# Tuning a helical minibinder against a Porphyromonas HTH protein

The target, an HTH cro/C1-type domain-containing protein from Porphyromonas (possibly one domain of it): MENKTKTRTEEQRFQIRKSIGMFLGIDVSTPDENNVVTVTEKRLLNGWLLNQEELKVFGRTVYPERKFKIRAEVYQLDLEQITVEWIKEQMKELGIKRYDIIRQLAIDKSSLSLILSGKRGLSNTMKVAFFYYFNSYLLTELHRNQVTDEEETKK

The starting binder, a 76-residue miniprotein: NEEIIEQLEEIIEQLEKLLERIREAIEDLEEELEDDGTSDEDREELRRQLRFMRRIKRHQRRQLRRLKRMLARIRQ

Computed backbone of the complex, before any changes:
């Protein structure tokens, strides 16, 4: 009789799943034959890395019924998408200059020049560093926008 | 730009629905945390989930305000 009887129609599940995917980058599967629902962080739309515990809450939001078991799959970084072209596009979009990268990632000026020209290959470690470096800028930008929004709502 | 306005209104509606579902999830977590049958180990997990969900709620409410200001600018 308590909140354990909470149910959702398939229409409600569809709408909730759509919103979670659109705004949070989280995919909630339909249940398999064992009533297992898989929740996956597919994209880092807000720069947030979510652990299994956090992801499971969204599965329960779509499937509140106790018969369903919620399984979580954390974000899987795809290093093949991290190319020099991708790095340059992130720099342009975020307004990050070469000098910023040299200082903030502690990369030698000559090394960065060779990497960005394609004359030196990107190691997997360097791809990971660039990916999370840009992600940290996204997180910082979101915080900065929050302060600006609050200032605009003050009279 | 009528088409842009309609798209923004749809996005805003979907975000409002998401925020309502997050609010419901927070209420469910709060009720479970207040349940005397909840173990100490389960209480710590619930507290972490609650802090996380409240953070998501604040962030998505900020997104909603940004979208509404964008819509207001386009209409003027």
């Amino acid at each position: 009789m308590e909140n354990k009887t909470k149910t959702r129609t398939e229409e409600q599940r569809f709408q909730i799943r759509k919103s979670i995917g659109m705004f949070l980058g989280i995919d909630v599967s339909t249940p398999d034959e064992n009533n297992v629902v898989t929740v996956t962080e597919k994209r880092l739309l807000n720069g947030w890395l979510l652990n299994q515990e956090e992801l499971k809450v969204f599965g329960r939001t779509v499937y509140p019924e106790r018969k369903f078991k919620i399984r979580a799959e954390v974000y899987q970084l795809d290093l093949e998408q991290i190319t020099v072209e991708w790095i340059k596009e992130q720099m342009k979009e975020l307004g990050i200059k070469r000098y910023d990268i040299i200082r903030q990632l502690a990369i030698d000026k000559s090394s960065l020049s060779l990497i960005l020209s394609g004359k030196r290959g990107l190691s997997n470690t360097m791809k990971v560093a660039f990916f999370y470096y840009f992600n940290s800028y996204l997180l910082t930008e979101l915080h900065r926008n929050q302060v600006t929004d609050e200032e605009e709502t003050k009279k | 730009n009528e088409e842009i306005i309609e798209q923004l209104e749809e996005i805003i509606e979907q975000l409002e629905k998401l925020l309502e579902r997050i609010r419901e999830a927070i209420e469910d977590l709060e009720e479970e945390l207040e349940d005397d049958g909840t173990s100490d180990e389960d209480r710590e997990e619930l507290r972490r989930q609650l802090r996380f969900m409240r953070r998501i709620k604040r962030h998505q409410r900020r997104q909603l305000r940004r979208l509404k200001r964008m819509l207001a600018r386009i209409r003027q």

At the start, two binder helices lay across the site. The first ran along target I16, S19 and F23. The second crossed target E53, V57 and F58, passed a loop bearing N46, W48 and L50, and reached Q146 and D149. The site thus mixed greasy surfaces with polar and charged ones.

All structures and binding effects described here were computed, and none was measured. Each trial mutated the running best, initially the starting binder, and was compared with it.

## The charged ends of the site

In trial 1, relative to the running best, R69A was predicted to bind about the same. Binder R69, near the end of the second helix, had formed salt bridges with target D149 and E152, whereas alanine made no lasting contact. Exposed ion pairs compete with water and restrain flexible side chains, which may explain why these seemed dispensable. The mutation was not kept.

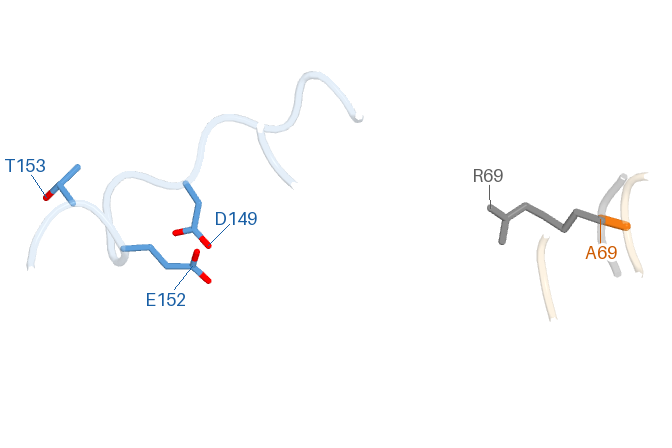
R69A beside target D149, E152 and T153, with the old side chain in gray, the new one in orange and target residues in blue. Each close-up shows one of several predicted models, with close polar atoms joined by dashes; only those that persist from model to model count as bonds in the text.

In trial 2, D28I rendered the modelled binder less sticky toward the target. Binder D28, on the first helix, had paired with target K6. Isoleucine cannot supply that negative charge and may have been ill suited to a wet edge. The mutant could not be placed reliably on the target, so this explanation remained tentative. D28 stayed.

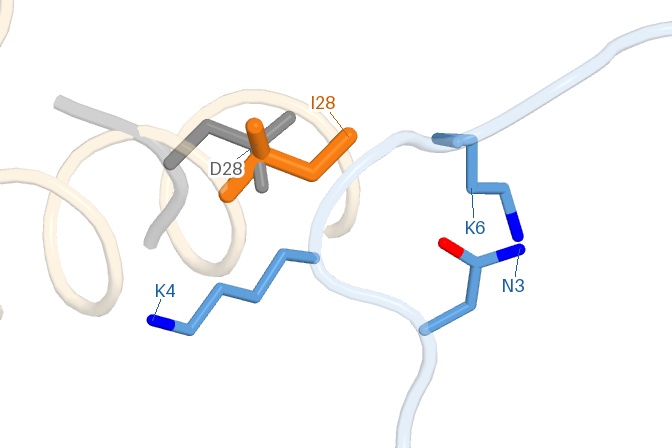
D28I with target N3, K4 and K6.

## Polar side chains along both helices

Trial 3 made three mutations in the binder's second helix: Q49Y, H59Q and R62I. The predicted outcome for binding was a decline. Q49 had rested against target V57, and R62 against Q146. H59 had hydrogen-bonded to target N46 while also touching W48 and L142. Losing the histidine ring, which combines a flat face with hydrogen-bonding nitrogens, might have mattered. With no dependable model of the new complex, however, no single mutation could be blamed. All were discarded.

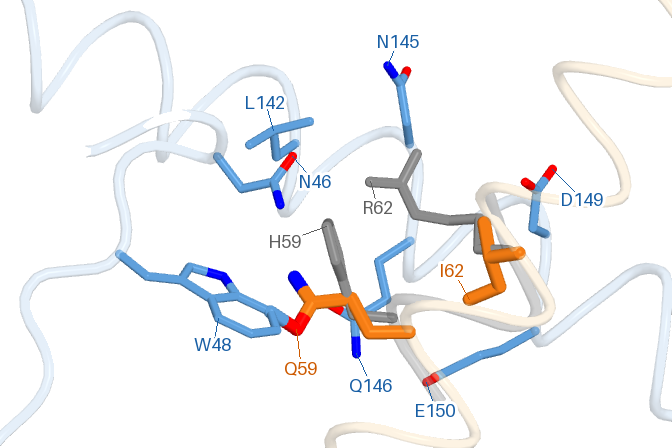
R62I and H59Q with target N46, W48, L142, N145, Q146, D149 and E150.

Trial 4 combined Q14L, Q49D and R62Q, which together appeared neutral for predicted binding. On the binder's first helix, L14 preserved the backbone hydrogen bond to target S19 and the contact with F23, and also reached M22. D49 stayed against target V57 and added a salt bridge to R60, while Q62 remained beside Q146. Elsewhere, binder E45 lost touch with target E53. The new contacts may have been worth little, or their effects may have cancelled. The set was not kept.

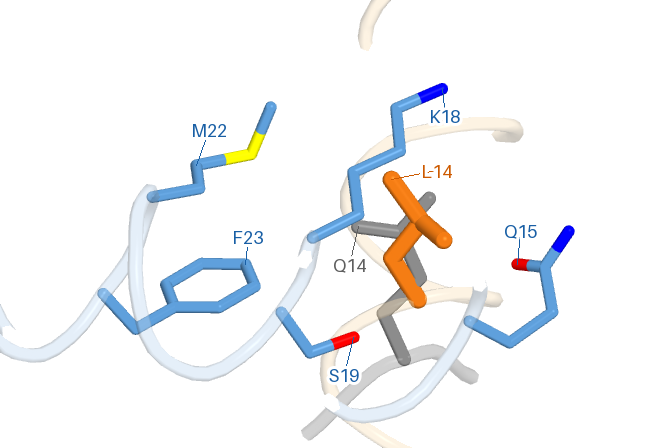
Q14L with target Q15, K18, S19, M22 and F23.

After Q14Y in trial 5, the binder was predicted to hold on more loosely. Binder Q14 had lain against target F23, with a backbone hydrogen bond to S19. An aromatic partner for F23 is chemically plausible, but tyrosine's large, rigid ring may not have fitted between the helices. The computation settled on no trustworthy arrangement in which to check this, and Q14 remained.

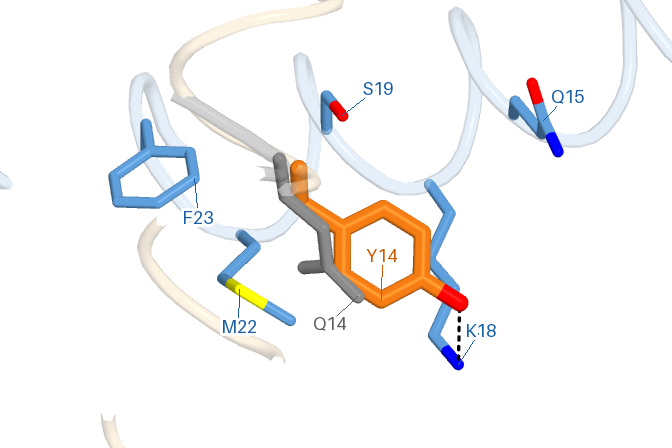
Q14Y with target Q15, K18, S19, M22 and F23.

## Around target W48, F23 and R60

In trial 6, R55F was expected to improve binding. Binder R55, in the middle of the second helix, had only grazed target W48, whereas phenylalanine settled against it. Tryptophan offers a broad aromatic surface, and a phenyl ring can cover it without bringing along a charge that needs water. That probably accounted for the gain. The design with F55 became the running best.

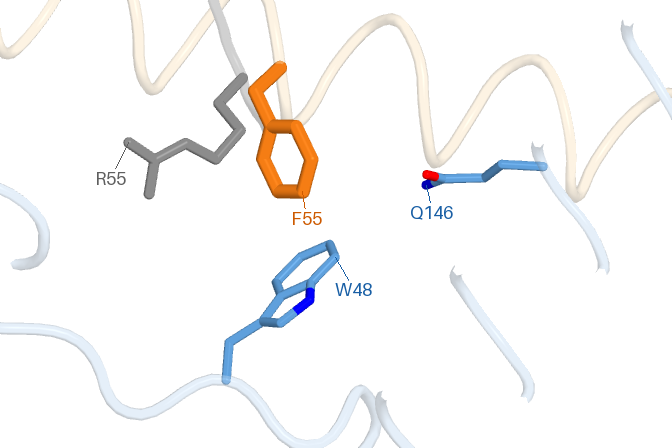
R55F with target W48 and Q146.

Trial 7 tested Q14L alone, and it was predicted to bind about as well as the running best. In this background, binder Q14 already touched target M22 and F23. Leucine did likewise and showed a backbone hydrogen bond to S19. Covering similar ground with a greasier side chain evidently offered little, and Q14 was retained.

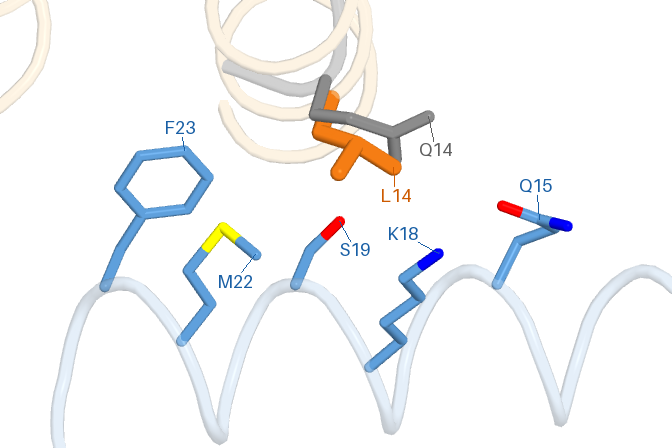
Q14L with target Q15, K18, S19, M22 and F23.

In trial 8, A25R made the binder stickier toward the target in the prediction. Binder A25, on the first helix, had scarcely reached target T61. Arginine extended far enough to lie against target R60. Since both were positively charged, ion pairing could not explain the gain. More likely, the long side chain supplied surface contact across a gap that alanine had left open. R25 was carried forward.

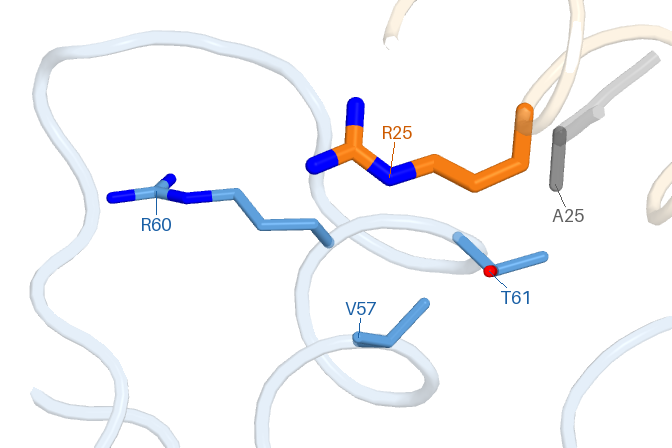
A25R with target V57, R60 and T61.

Trial 9 introduced Q14V, and the computed outcome was a large decline in binding. Binder Q14 had contacted target M22 and F23. Valine kept F23, exchanged M22 for S19 and showed the backbone hydrogen bond to S19, while binder Q63 newly reached F23. These contacts did not explain so steep a fall. Unlike glutamine and leucine, valine branches right next to the backbone, which may have strained the helix or its fit. It was rejected.

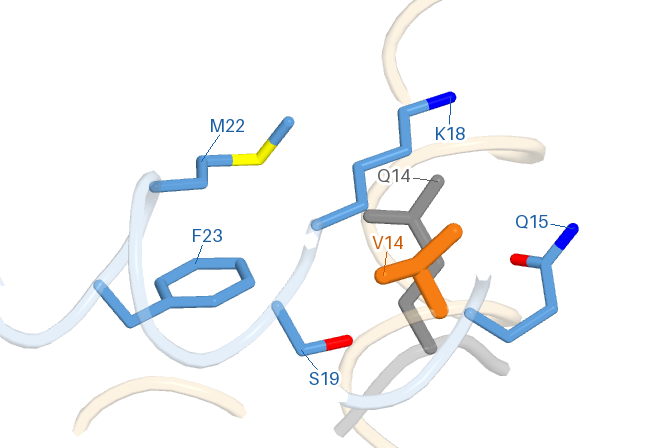
Q14V with target Q15, K18, S19, M22 and F23.

## The rim of the interface

In trial 10, I11K, E45Q and R62Q together appeared to boost predicted binding. Binder I11 had leaned on target F23, which lysine only brushed. E45 had sat close to target E53, an acid facing an acid, and glutamine kept the contact without the like charge. Q62 stayed against target Q146 and replaced arginine's salt bridge to E150 with a hydrogen bond. Binder Q60 also regained contact with target L24.

Relief of the repulsion near E53 was a plausible contributor, but none of these mutations was tested alone, so the credit belonged to the group. All three entered the running best.

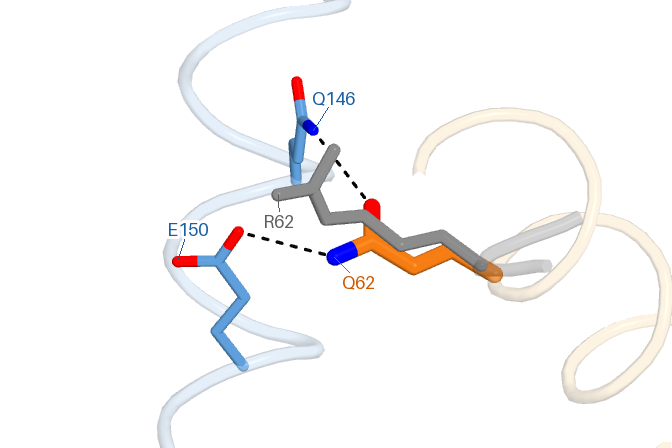
R62Q with target Q146 and E150.

After L15M in trial 11, the binder was predicted to bind much as before. Both leucine and methionine at this first-helix position lay against target F23, suggesting that either nonpolar chain could serve. Elsewhere, binder R48 gained contact with target E53 and H59 a hydrogen bond to N46, while binder M53 and Q60 lost touch with F58 and L24, respectively. L15 stayed.

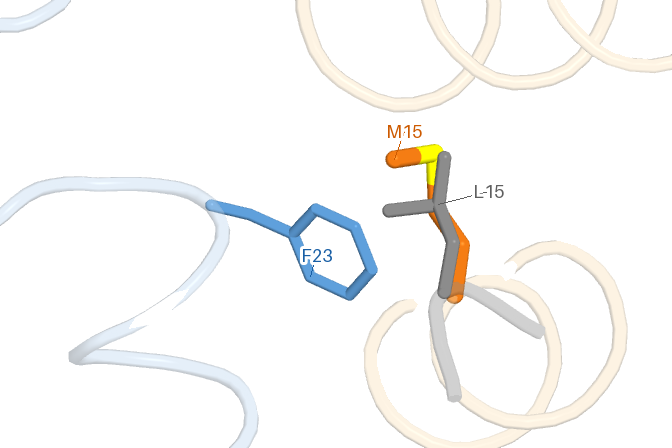
L15M with target F23.

In trial 12, R66K was expected to leave binding about as it was. Binder R66, late in the second helix, had lain along target D149 and formed a salt bridge with it. The shorter lysine kept the charge but hardly reached D149. As with binder R69, a close ion pair at this end seemed to add little. The mutation was not adopted.

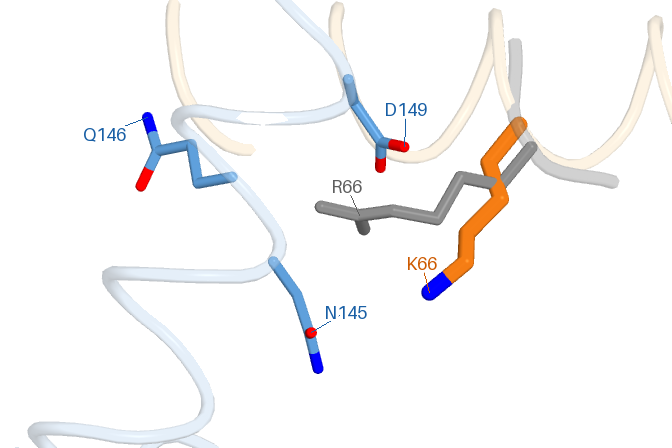
R66K with target N145, Q146 and D149.

## Around target L24 and V57

In trial 13, relative to the running best, Q60L was predicted to bind better. Binder Q60, on the second helix, had touched target L24, and leucine kept the same partner. The likely difference was chemical: an amide pays to shed water beside a hydrophobic residue, whereas leucine benefits from being buried there.

Other contacts shifted too. Binder R21 came against target T61 and hydrogen-bonded to its backbone, and F52 reached V57. Binder L18, R25 and Q45 drew away from target F23, V57 and E53, respectively. Part of the gain may therefore have come from a resettling of the helices. L60 joined the running best.

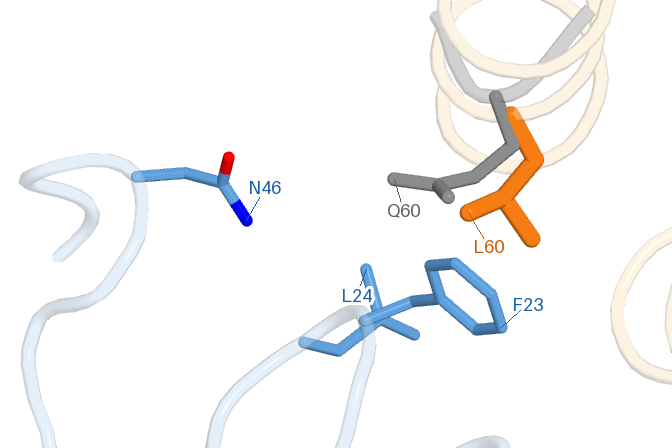
Q60L with target F23, L24 and N46.

In trial 14, R25Y left the modelled binder no more or less sticky. Binder R25 had rested on target R60 and T61, while tyrosine covered V57 and R60. Binder R21 also gained a hydrogen bond to the backbone of target R60. With arginine outperforming alanine and tyrosine matching arginine, position 25 seemed to need reach more than charge. R25 was retained.

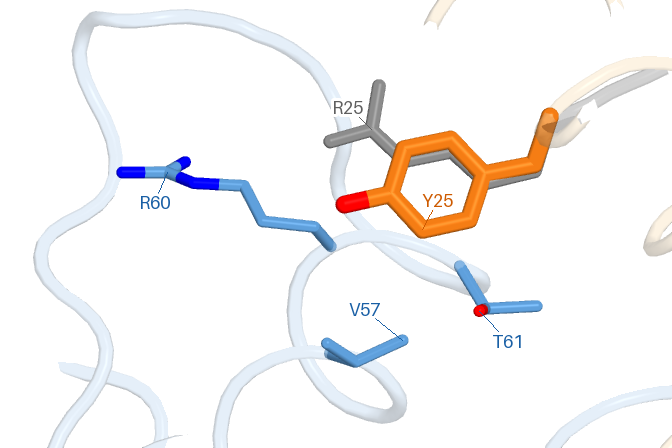
R25Y with target V57, R60 and T61.

## The first helix and target F23

Trial 15 brought three mutations: L15R, K17R and R66A. The predicted outcome was a large decline in binding. Binder R15 still lay against target F23, but placed a charge where leucine and methionine had offered nonpolar surface. Position 17 stayed marginal, skimming target Q15 instead of I16, and A66 gave up the salt bridge to D149.

Binder K11 also lost target M22 and R21 lost its hold on T61, though Q14 and Q45 gained contact with F23 and E53, respectively. The charge beside F23 was a reasonable suspect, but the trial could not separate the causes. None of the mutations was kept.

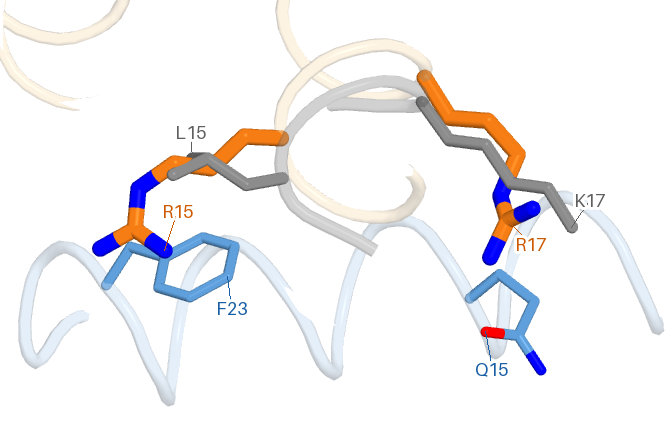
L15R and K17R with target Q15 and F23.

In trial 16, Q14N appeared neutral for computed binding. By now, binder Q14 only brushed target Q15, K18, S19, M22 and F23, and the shorter asparagine just skimmed S19. Binder H59 also eased away from target N46. Position 14 seemed to contribute little directly, yet to be sensitive to shape: glutamine, leucine and asparagine were tolerated, while tyrosine and valine were not. Q14 stayed.

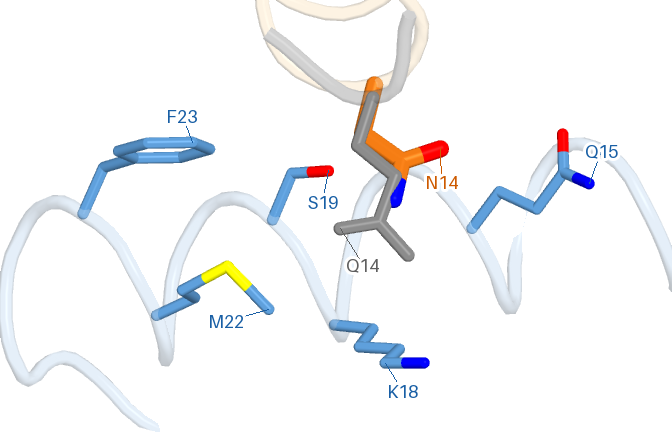
Q14N with target Q15, K18, S19, M22 and F23.

After K11R in trial 17, the binder was predicted to bind about as tightly as before. Binder K11 lay against target M22, and arginine did the same. Both have a hydrocarbon stem that can touch methionine while the charged tip stays in water, which may have made them interchangeable. K11 was kept.

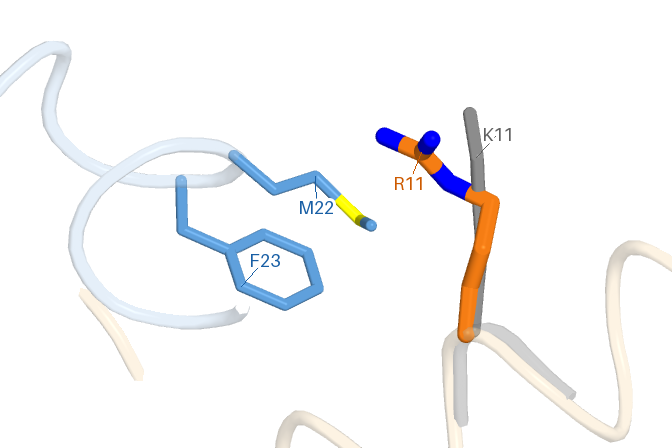
K11R with target M22 and F23.

## The W48 loop

In trial 18, F55R was expected to weaken binding. Binder F55 had covered target W48, and the restored arginine found no stable partner. Binder R21 also lost its contacts with target T61, and F52 lost V57. This reversal agreed with trial 6 in a different background, strengthening the inference that a ring suited W48 better than a flexible, charged chain. F55 remained.

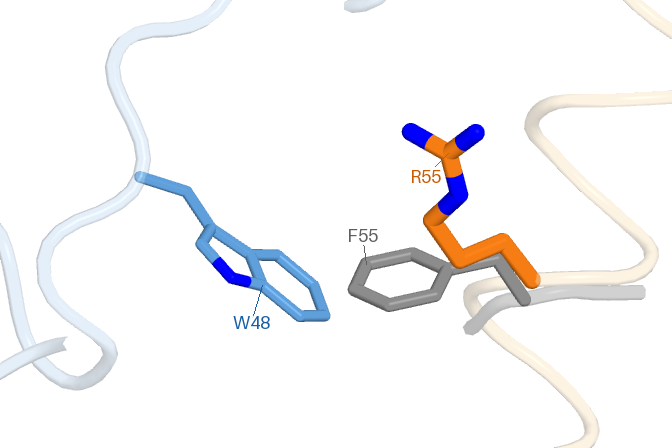
F55R with target W48.

## What the target wants from a binder

The overall best design came from trial 13 and carried I11K, A25R, E45Q, R55F, Q60L and R62Q. Its interface was modelled with confidence, and it was predicted to bind far better than the starting binder.

Its sequence: NEEIIEQLEEKIEQLEKLLERIRERIEDLEEELEDDGTSDEDREQLRRQLRFMRFIKRHLRQQLRRLKRMLARIRQ

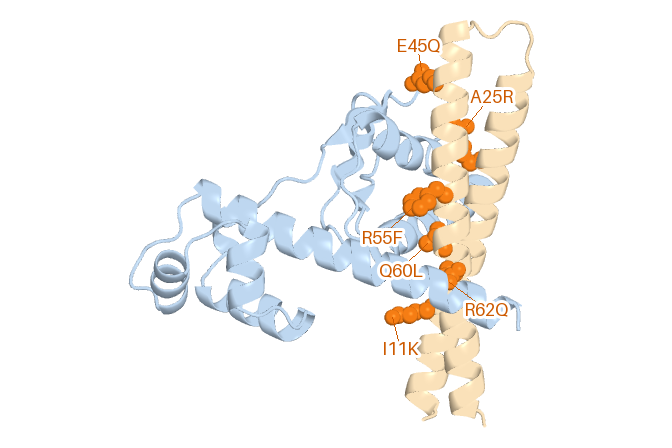
The whole final complex, with the target in pale blue, the binder in pale orange and side chains that differ from the start as orange spheres.

The predictions favored nonpolar partners for the target's hydrophobic surfaces, most clearly binder F55 against target W48 and binder L60 against target L24. Leucine or methionine served at binder position 15, facing F23. Binder L18, F52, M53 and I56 completed the modelled core against target I20, W48, L50, V57 and F58, although they were never varied.

Around that core, the predictions favored a long side chain, arginine or tyrosine, at binder position 25 beside target R60. Lysine or arginine at position 11 and glutamines at 45 and 62 belonged to a favorable combination. They also supported keeping binder D28 and, less certainly, H59 beside target N46 and W48. The salt bridges from binder R66 and R69 to target D149 seemed individually expendable.

The predictions argued against arginine at binder position 55, isoleucine at 28, and tyrosine or especially valine at 14. They also suggested caution with a charge at position 15, facing target F23, though that was tested only alongside other mutations.